Reading a nanobody's interface with a ParD antitoxin

The target is a ParD family antitoxin from a Chloroflexota bacterium, part of a type II toxin-antitoxin system. Its binding site is mostly helical, with acidic side chains set among alanines, methionines and aromatic rings. The binder is a 124-residue nanobody.

Target sequence: MLEQPAIKALEVIANTLVGTGRYQTQTEAIRGIAIEQVNRKISLYESRVKRFEKKHRANFEIFGKRLRGRATIRQEDEWMEWEAALAMLAAWRNAKKAIEN

Starting nanobody: QVQLQESGGGLVQAGDSLRLSCAASGRTSSTDTMGWFRQAPGKEREFVAGIRLSSGRTHYADFVKGRFTISRDNVKNTVYLQMNSLKPEDTAVYYCAAYNRKRGGGTLTVKVYWGQGTQVTVSS

Co-folded model of the target and the binder:
């Protein structure tokens, strides 16, 4: 549950964005701030996933199949780092869906 | 679907230890990896530790190496996070994650299930 001072701060920012013409309504401004942050996070984790794909010349499914039962310690570290990036990407994509509904 | 239930959180003092548990149930046969993430107030959820269920191989974030240990009990479908030498900066909600294989092509081939989280608070 949000505290009253935090709500006031968000309202001030949203009203300023409306008053300067960035958005037409307070609701649109608040939603726009949330979407902007979510998109930045999605881009961050998409970039991490793409770096793994380029490094290993594979998507995650193919990479995992290559390593199953035979991964070195270093390969397992890479595999789990890639999994963690995918988990974070999925979480932010779900957050985006929730905001856009 | 996989359901995850975390337990073991609480309020402790700096230097104390805690042991977190995460029990998995449901369709766990496709779960390749389980792990822990944490989310401190005002910060993004971050990876803490993971374990490959088939091999028992582990991976840790740099900030917790040497203090935390992830382990598993495949009979109970449970993973544990032993947290030693706790610091106030370890204060966070700790989330269990299970990574299931996802059939199909593309760059996203993992379905991730999250638990509801367990609060760990470390006072100075």
């Amino acid at each position: 549950m949000l505290e009253q001072p935090a709500i006031k701060a968000l309202e001030v920012i949203a009203n300023t964005l409306v008053g300067t013409g960035r958005y037409q309504t307070q609701t649109e401004a608040i939603r726009g701030i949330a979407i902007e942050q979510v998109n930045r996070k999605i881009s961050l984790y998409e970039s991490r996933v793409k770096r793994f794909e380029k490094k290993h010349r594979a998507n995650f499914e193919i990479f995992g199949k290559r390593l199953r039962g035979r991964a070195t310690i270093r390969q397992e570290d890479e595999w789990m780092e890639w999994e963690a990036a995918l988990a974070m990407l999925a979480a932010w994509r779900n957050a985006k869906k929730a905001i856009e509904n | 679907q996989v359901q995850l239930q975390e337990s073991g959180g609480g309020l402790v003092q700096a230097g104390d230890s805690l042991r977190l548990s995460c029990a998995a149930s449901g369709r766990t046969s496709s779960t390749d990896t389980m792990g822990w993430f944490r989310q401190a107030p005002g910060k993004e959820r971050e990876f803490v530790a993971g374990i490959r269920l088939s091999s028992g191989r582990t991976h840790y974030a740099d900030f917790v190496k040497g203090r935390f240990t992830i382990s598993r009990d495949n009979v109970k479908n449970t993973v544990y996070l032993q947290m030693n030498s706790l610091k106030p900066e370890d204060t966070a909600v700790y989330y269990c994650a299970a990574y299931n294989r996802k059939r199909g092509g593309g760059t996203l081939t993992v379905k991730v299930y999250w638990g509801q989280g367990t609060q760990v608070t470390v006072s100075s």

Numbering runs sequentially along each chain rather than following an antibody scheme. At the start, the nanobody's CDR2 loop faces target E76, D77 and E81, all three CDR loops meet around target E83, and the framework covers target A84 and M88.

Every structure and outcome here is a model's prediction about the interface, and none is a lab result. Each candidate makes substitutions in the working design, the best nanobody so far, and is compared with it.

Q: Good or bad for binding: I to E at position 51, with Y to N at position 99?

A: Bad, in the prediction. Binder Y99 in CDR3 rests against target E83 and A87, while I51 in CDR2 only grazes target M80. The candidate has no reliable placement on the target. Losing the ring and adding a charge at a hydrophobic position could each contribute.

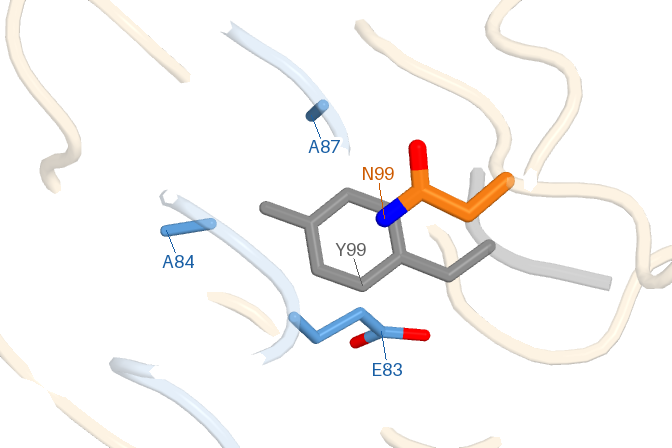
Y to N at position 99 beside target E83, A84 and A87, with the old side chain gray, the new one orange and target residues blue. Throughout, dashed lines are the polar contacts of just the one model drawn; a bond that most other predictions lack is treated as absent in the text.

Q: Does R to L at position 52, with Y to K at position 99, strengthen or weaken the complex?

A: It is predicted to weaken it. Binder R52 in CDR2 forms salt bridges with target E76 and E83 and lies against W79. Leucine cannot pair with those acids, and lysine lacks the flat face of binder Y99. Either loss might explain why the model cannot settle on a pose.

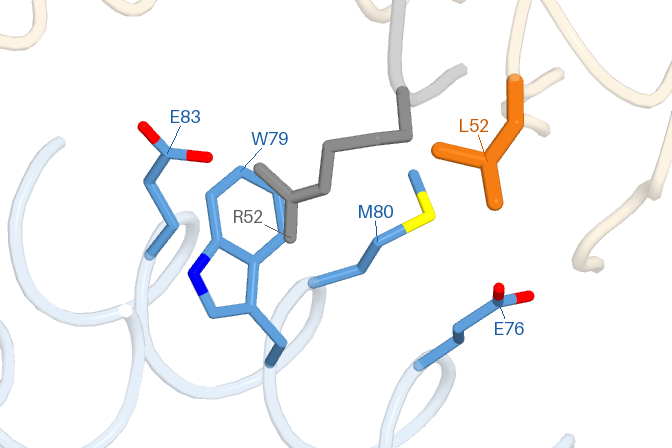
R to L at position 52, near target E76, W79, M80 and E83.

Q: Is binding impaired by D to N at position 32, with N to T at position 100?

A: Not at all; predicted binding is enhanced, and this becomes the working design. In CDR1, position 32 trades a salt bridge with target R68 for a hydrogen bond to target E83. Position 100 in CDR3 makes no lasting contact before or after.

Elsewhere, binder R101 gains a salt bridge to target E83 and packing against F60, binder L108 meets target E61, and binder T33, R45 and R52 lose some packing. Removing a negative charge near an acidic patch plausibly helps, but the substitutions share the credit.

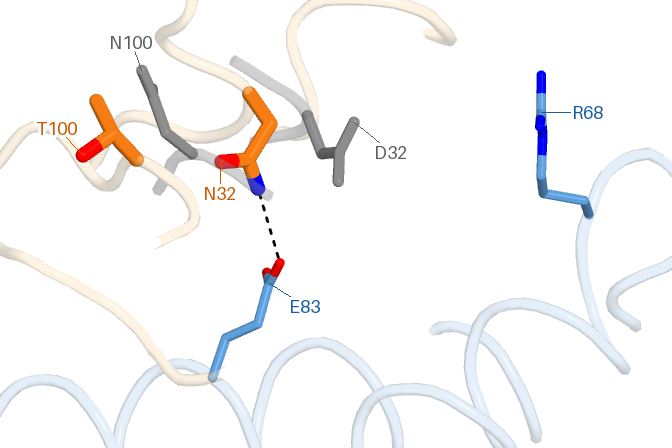
D to N at position 32 and N to T at position 100, with target R68 and E83.

Q: Does the nanobody gain or lose affinity with T to K at position 58 and Y to S at position 99?

A: It loses a great deal of predicted affinity. Binder T58 in CDR2 only brushes target D77 and M80, whereas binder Y99 now covers target E83, A84 and A87. Serine is probably too small to replace that ring, though the new contacts are uncertain and the lysine may also hurt.

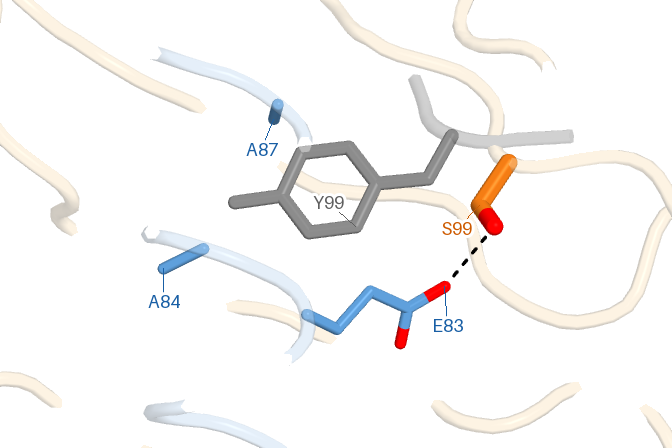
Y to S at position 99, beside target E83, A84 and A87.

Q: Would R to E at position 57, with R to H at position 103, improve, impair or maintain binding?

A: It is expected to impair it severely. Binder R57 in CDR2 pairs with target D77, lies against I73 and E76, and hydrogen-bonds to the I73 backbone. Binder R103 in CDR3 pairs with target E61. No dependable pose emerges, plausibly because one positive charge is reversed and the other largely removed.

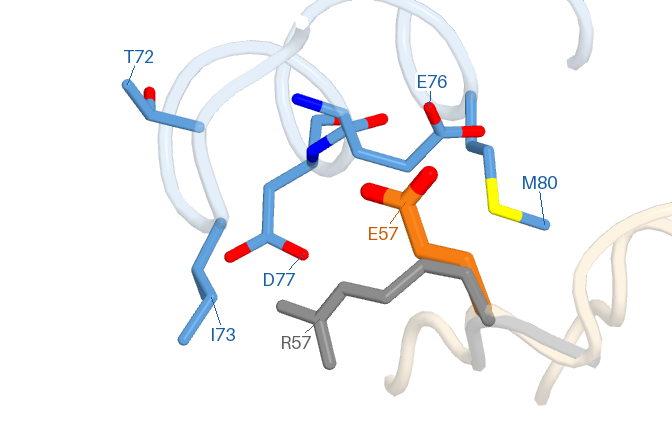
R to E at position 57, overlaid on the earlier design's pose, with target I73, E76 and D77.

Q: Should a candidate with R to S at position 101 and L to P at position 108 bind worse than the working design?

A: Yes, far worse, by prediction. In CDR3, R101 touches target F60 and pairs with E83, while binder L108 leans on target E61. The candidate's placement is unresolved. Serine lacks arginine's reach and proline restricts the backbone, so either could unsettle the loop.

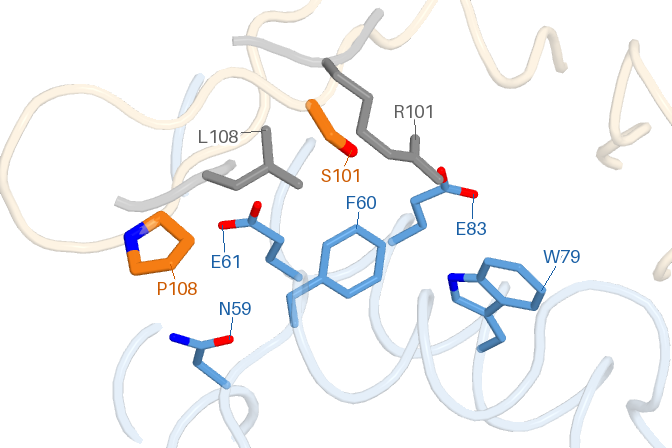
R to S at position 101 and L to P at position 108, with target F60, E61 and E83.

Q: Good or bad for binding: N to T at position 32, with Y to F at position 99?

A: Very bad, as modelled. Threonine may miss the hydrogen bond from binder N32 to target E83. Phenylalanine keeps the ring that covers target E83, A84 and A87 but drops its hydroxyl. With no trustworthy pose, it is unclear why such modest changes cost so much.

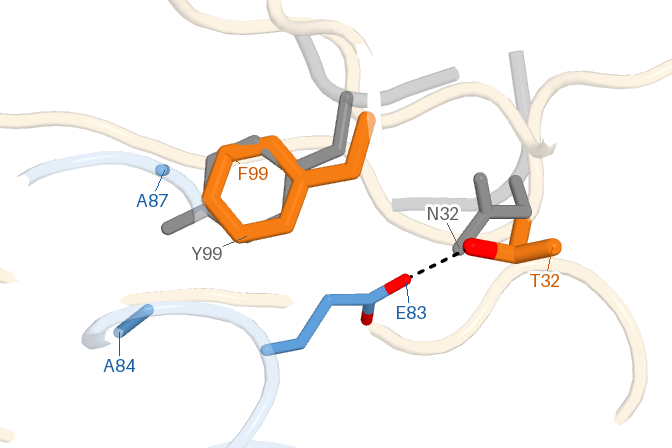
Y to F at position 99 and N to T at position 32, with target E83, A84 and A87.

Q: Does N to S at position 32, with R to Y at position 103, strengthen or weaken the complex?

A: It greatly weakens the computed complex. Serine may be too short to reach target E83 as asparagine does, and tyrosine cannot reproduce arginine's salt bridge with target E61. Both explanations are inferences, since the candidate cannot be placed reliably.

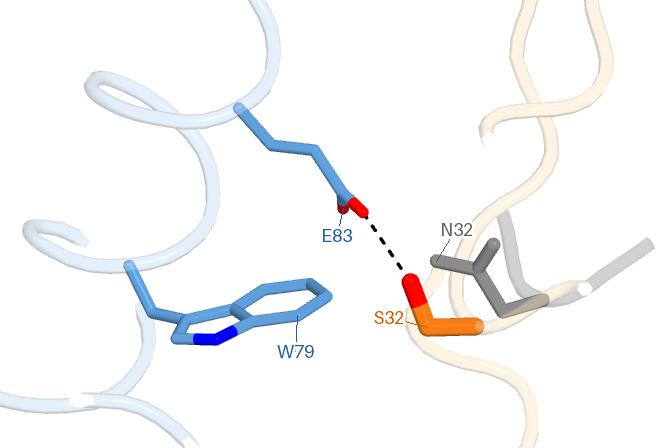
N to S at position 32, near target W79 and E83.

Q: Is binding impaired by G to L at position 50, with T to S at position 58?

A: Yes, predicted binding is badly impaired. Both CDR2 residues skim target M80, and binder T58 also skims target D77. Such light contacts do not explain the loss of a clear pose. One possibility is that leucine needs room that the glycine site does not offer.

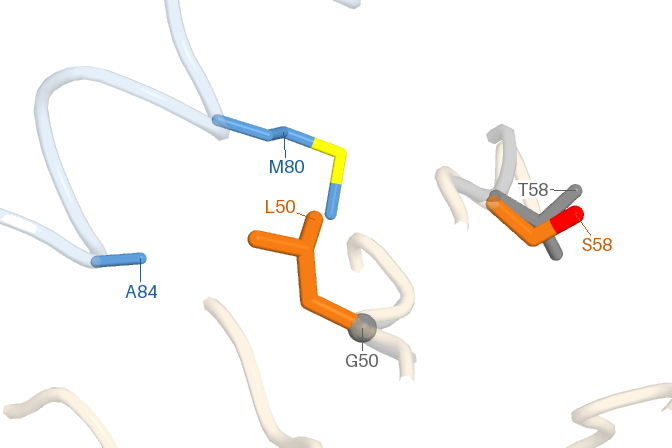
G to L at position 50 and T to S at position 58, overlaid on the earlier design's pose, with target M80 and A84.

Q: Is affinity gained or lost with H to S at position 59 and L to M at position 108?

A: Predicted affinity is lost. Binder H59 in CDR2 hydrogen-bonds to target D77 and E81 while nestling against M80, a span serine is unlikely to cover. The new arrangement is uncertain, and replacing the leucine beside target E61 may matter too.

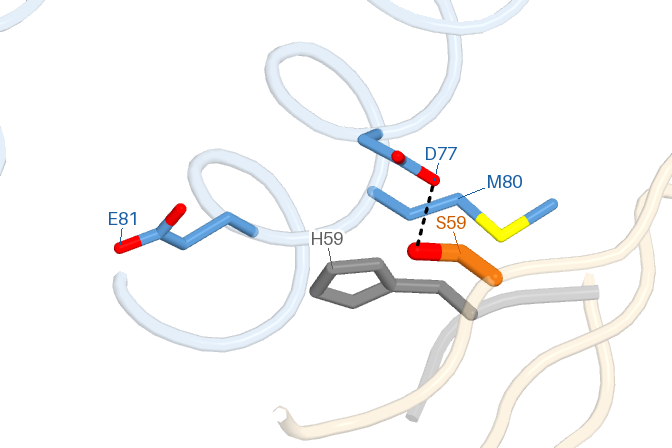
H to S at position 59, beside target D77, M80 and E81.

Q: Would R to Y at position 52, with L to M at position 108, improve, impair or maintain binding?

A: The model expects a large impairment. Tyrosine might still lie against target W79, but it has no positive charge for E76 and E83. No convincing pose results, and the effect cannot be separated from that of the methionine.

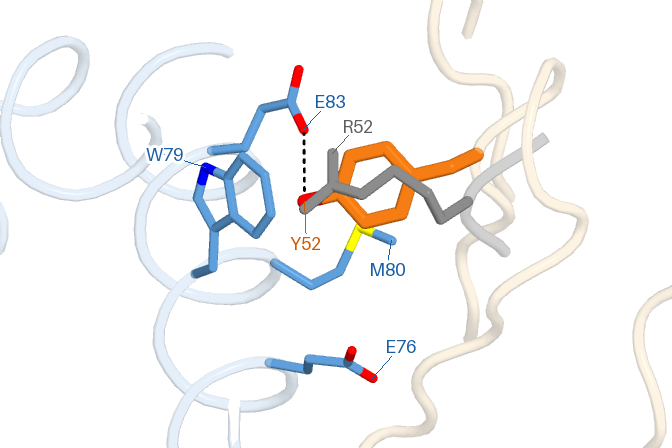
R to Y at position 52, with target E76, W79, M80 and E83.

Q: Should R to Y at position 57 make the nanobody bind worse than the working design?

A: Yes, it is predicted to bind far worse. This substitution alone is enough to leave the pose in doubt. Arginine's flexible, positively charged side chain seems to suit target D77 and the I73 backbone in a way a rigid, neutral ring cannot.

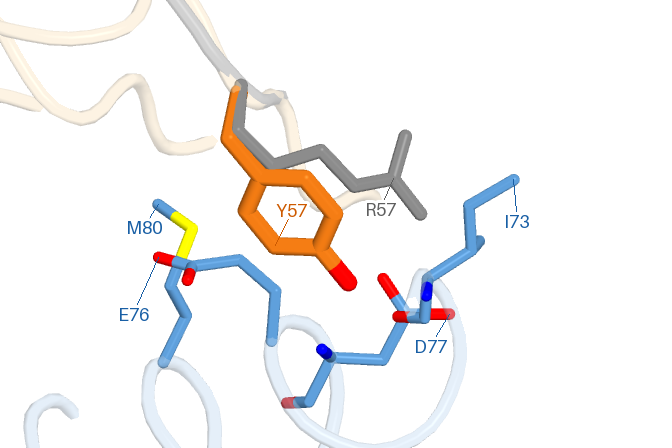
R to Y at position 57, overlaid on the earlier design's pose, with target I73, E76, D77 and M80.

Q: Good or bad for binding: T to L at position 58, with L to E at position 108?

A: Very bad, according to the model. Binder L108 sits against target E61, so a glutamate there could be repelled. Leucine at position 58 also adds bulk near target D77 and M80. There is no firm pose to distinguish these explanations.

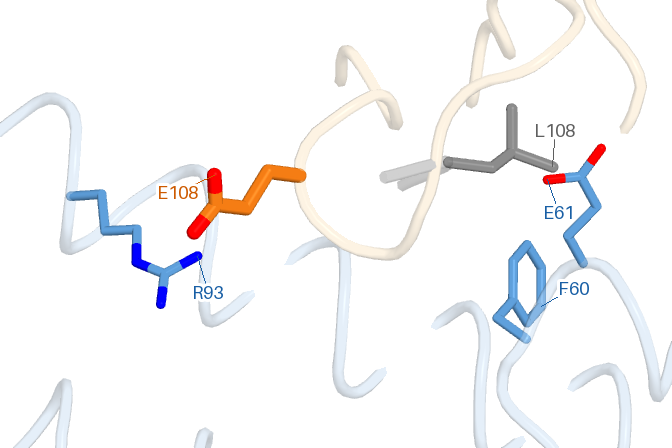
L to E at position 108, overlaid on the earlier design's pose, with target F60, E61 and R93.

Q: Does R to Y at position 101 strengthen or weaken the complex?

A: It strengthens the predicted complex and joins the working design. Tyrosine keeps arginine's contact with target F60 and replaces the salt bridge to target E83 with a hydrogen bond and packing. Binder R52 regains its packing against target E76, while binder N32 loses its hydrogen bond to target E83. A ring with a polar tip appears well suited to a spot between an aromatic residue and an acid.

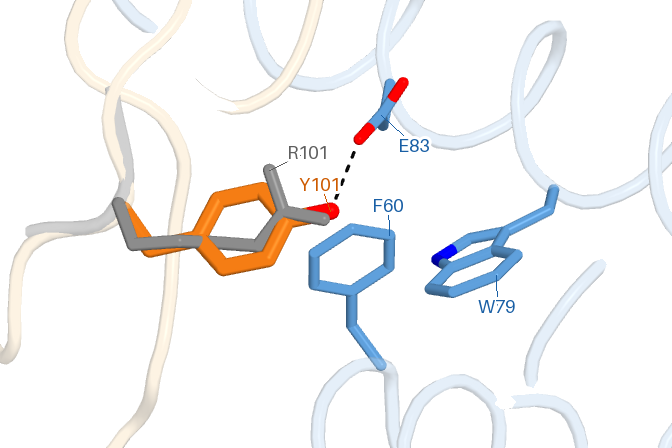
R to Y at position 101, with target F60, W79 and E83.

Q: Is binding impaired by S to M at position 55?

A: Yes, modelled binding is impaired. Neither serine nor methionine at this CDR2 position touches the target consistently, so the contacts do not explain the result.

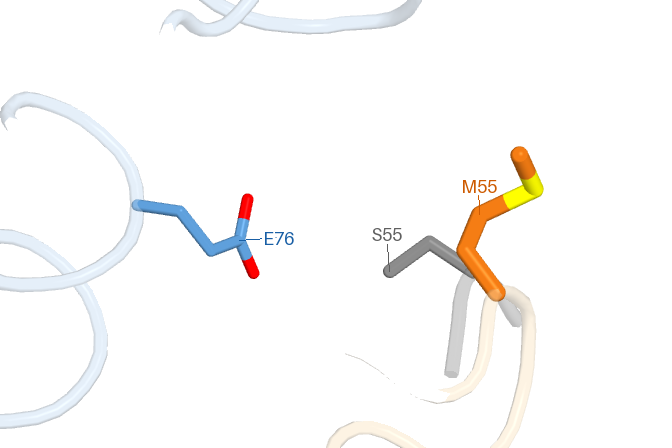
S to M at position 55, shown with target E76.

Q: Does the nanobody gain or lose affinity with T to V at position 33 and G to D at position 56?

A: It gains predicted affinity, and both substitutions are carried forward. In CDR1, threonine's hydrogen bond to target E83 gives way to valine packing against target M80, a natural nonpolar pairing. Binder L108 also picks up target F60, and binder V110 picks up target E83. Position 56 in CDR2 has no stable contact either way, but it could influence loop shape, so valine cannot take sole credit.

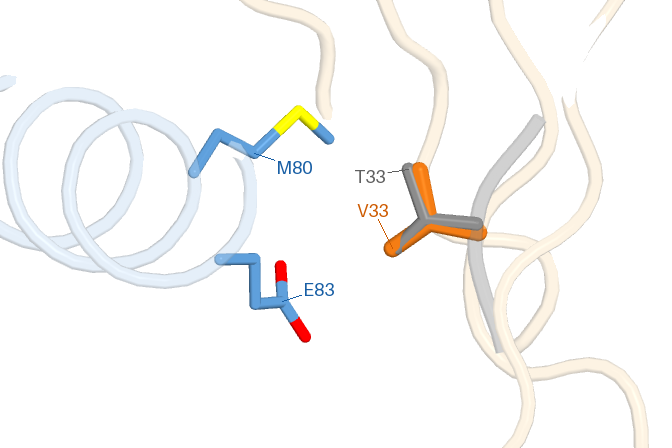
T to V at position 33, with target M80 and E83.

Q: Would I to F at position 51, with V to S at position 110, improve, impair or maintain binding?

A: It is expected to impair it sharply. Binder V110 in CDR3 sits among target F60, E83, L86 and A87, while binder I51 hardly reaches target M80. A polar serine in that largely nonpolar patch, or a bulky ring at position 51, could account for the uncertain pose.

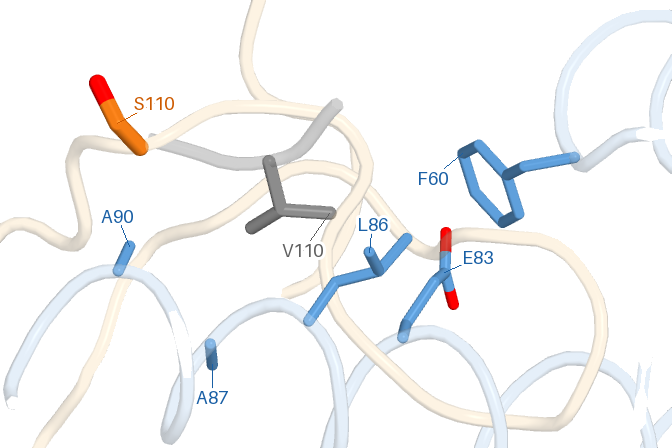
V to S at position 110, overlaid on the earlier design's pose, with target F60, E83, L86, A87 and A90.

Q: Should V to S at position 110, on its own, bind worse than the working design?

A: Yes, far worse in the prediction. Again the nanobody finds no clear placement, so serine does the damage without any change at position 51. Valine's branched, nonpolar side chain is probably needed against target F60, L86 and A87.

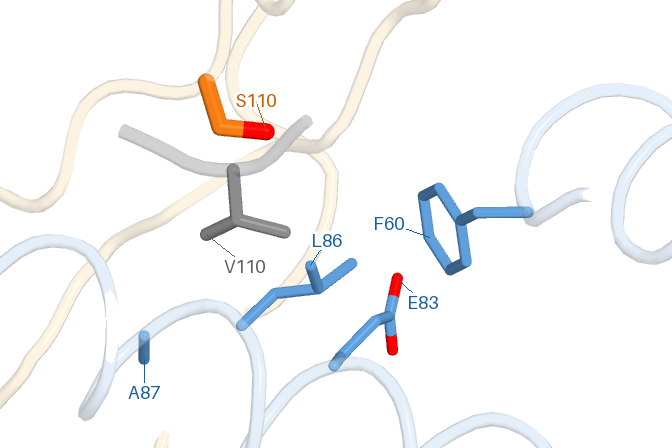
V to S at position 110, overlaid on the earlier design's pose, with target F60, E83, L86 and A87.

Q: Good or bad for binding: R to P at position 52, with L to V at position 108?

A: Very bad for computed binding. Proline removes the charge that pairs with target E76 and E83 and may distort CDR2. Valine shortens the side chain lying against target F60 and E61. The pose is unresolved, and either substitution could contribute.

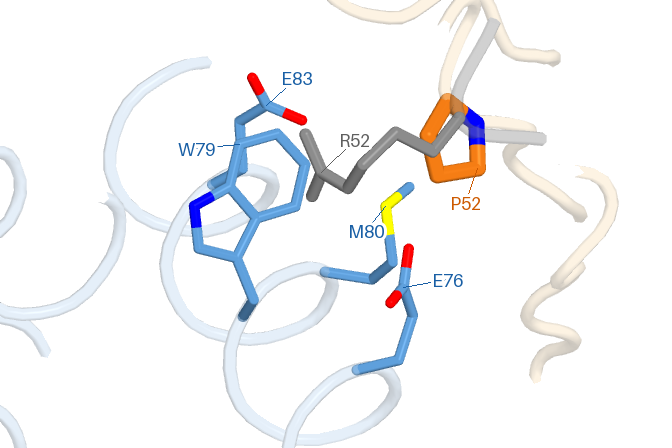
R to P at position 52, with target E76, W79, M80 and E83.

The best design overall carries D to N at position 32, T to V at position 33, G to D at position 56, N to T at position 100 and R to Y at position 101. It is predicted to bind far better than the starting nanobody, and its interface is modelled with confidence.

Final nanobody: QVQLQESGGGLVQAGDSLRLSCAASGRTSSTNVMGWFRQAPGKEREFVAGIRLSSDRTHYADFVKGRFTISRDNVKNTVYLQMNSLKPEDTAVYYCAAYTYKRGGGTLTVKVYWGQGTQVTVSS

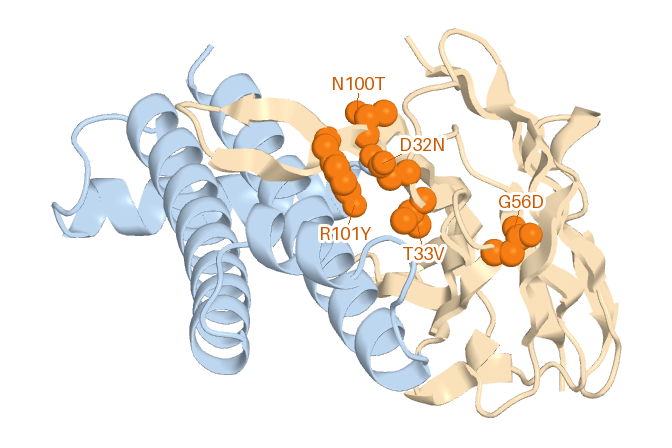
The whole final complex, with the target pale blue, the binder pale orange and the side chains that differ from the start as orange spheres.

So what does this target want? Along its acidic stretches, the predictions favor positive charges and hydrogen-bonding side chains: binder R52 for target E76 and E83, binder H59 for target D77 and E81, and binder R103 for target E61. The most direct evidence is for binder R57, which in the final model lies against target E76 and hydrogen-bonds to the backbone of A71.

Nearby, they favor rings and nonpolar packing. Binder Y101 between target F60 and E83, and binder V110 against target F60, L86 and A87, are each supported by a single substitution. Binder V33, Y99 and L108 fit the same pattern, though they are changed only in pairs. Framework F37, F47 and E44 go untested, with the rings covering target A84 and the acid pairing with target K41.

The predictions argue against stripping the arginines from CDR2, placing acids directly against the target's acids, replacing Y99 or making position 110 polar. Added bulk at lightly contacting CDR2 positions also appears in candidates that fare poorly. Positive charge is not the answer everywhere: at position 101, where a target acid sits beside an aromatic ring, they prefer tyrosine to arginine.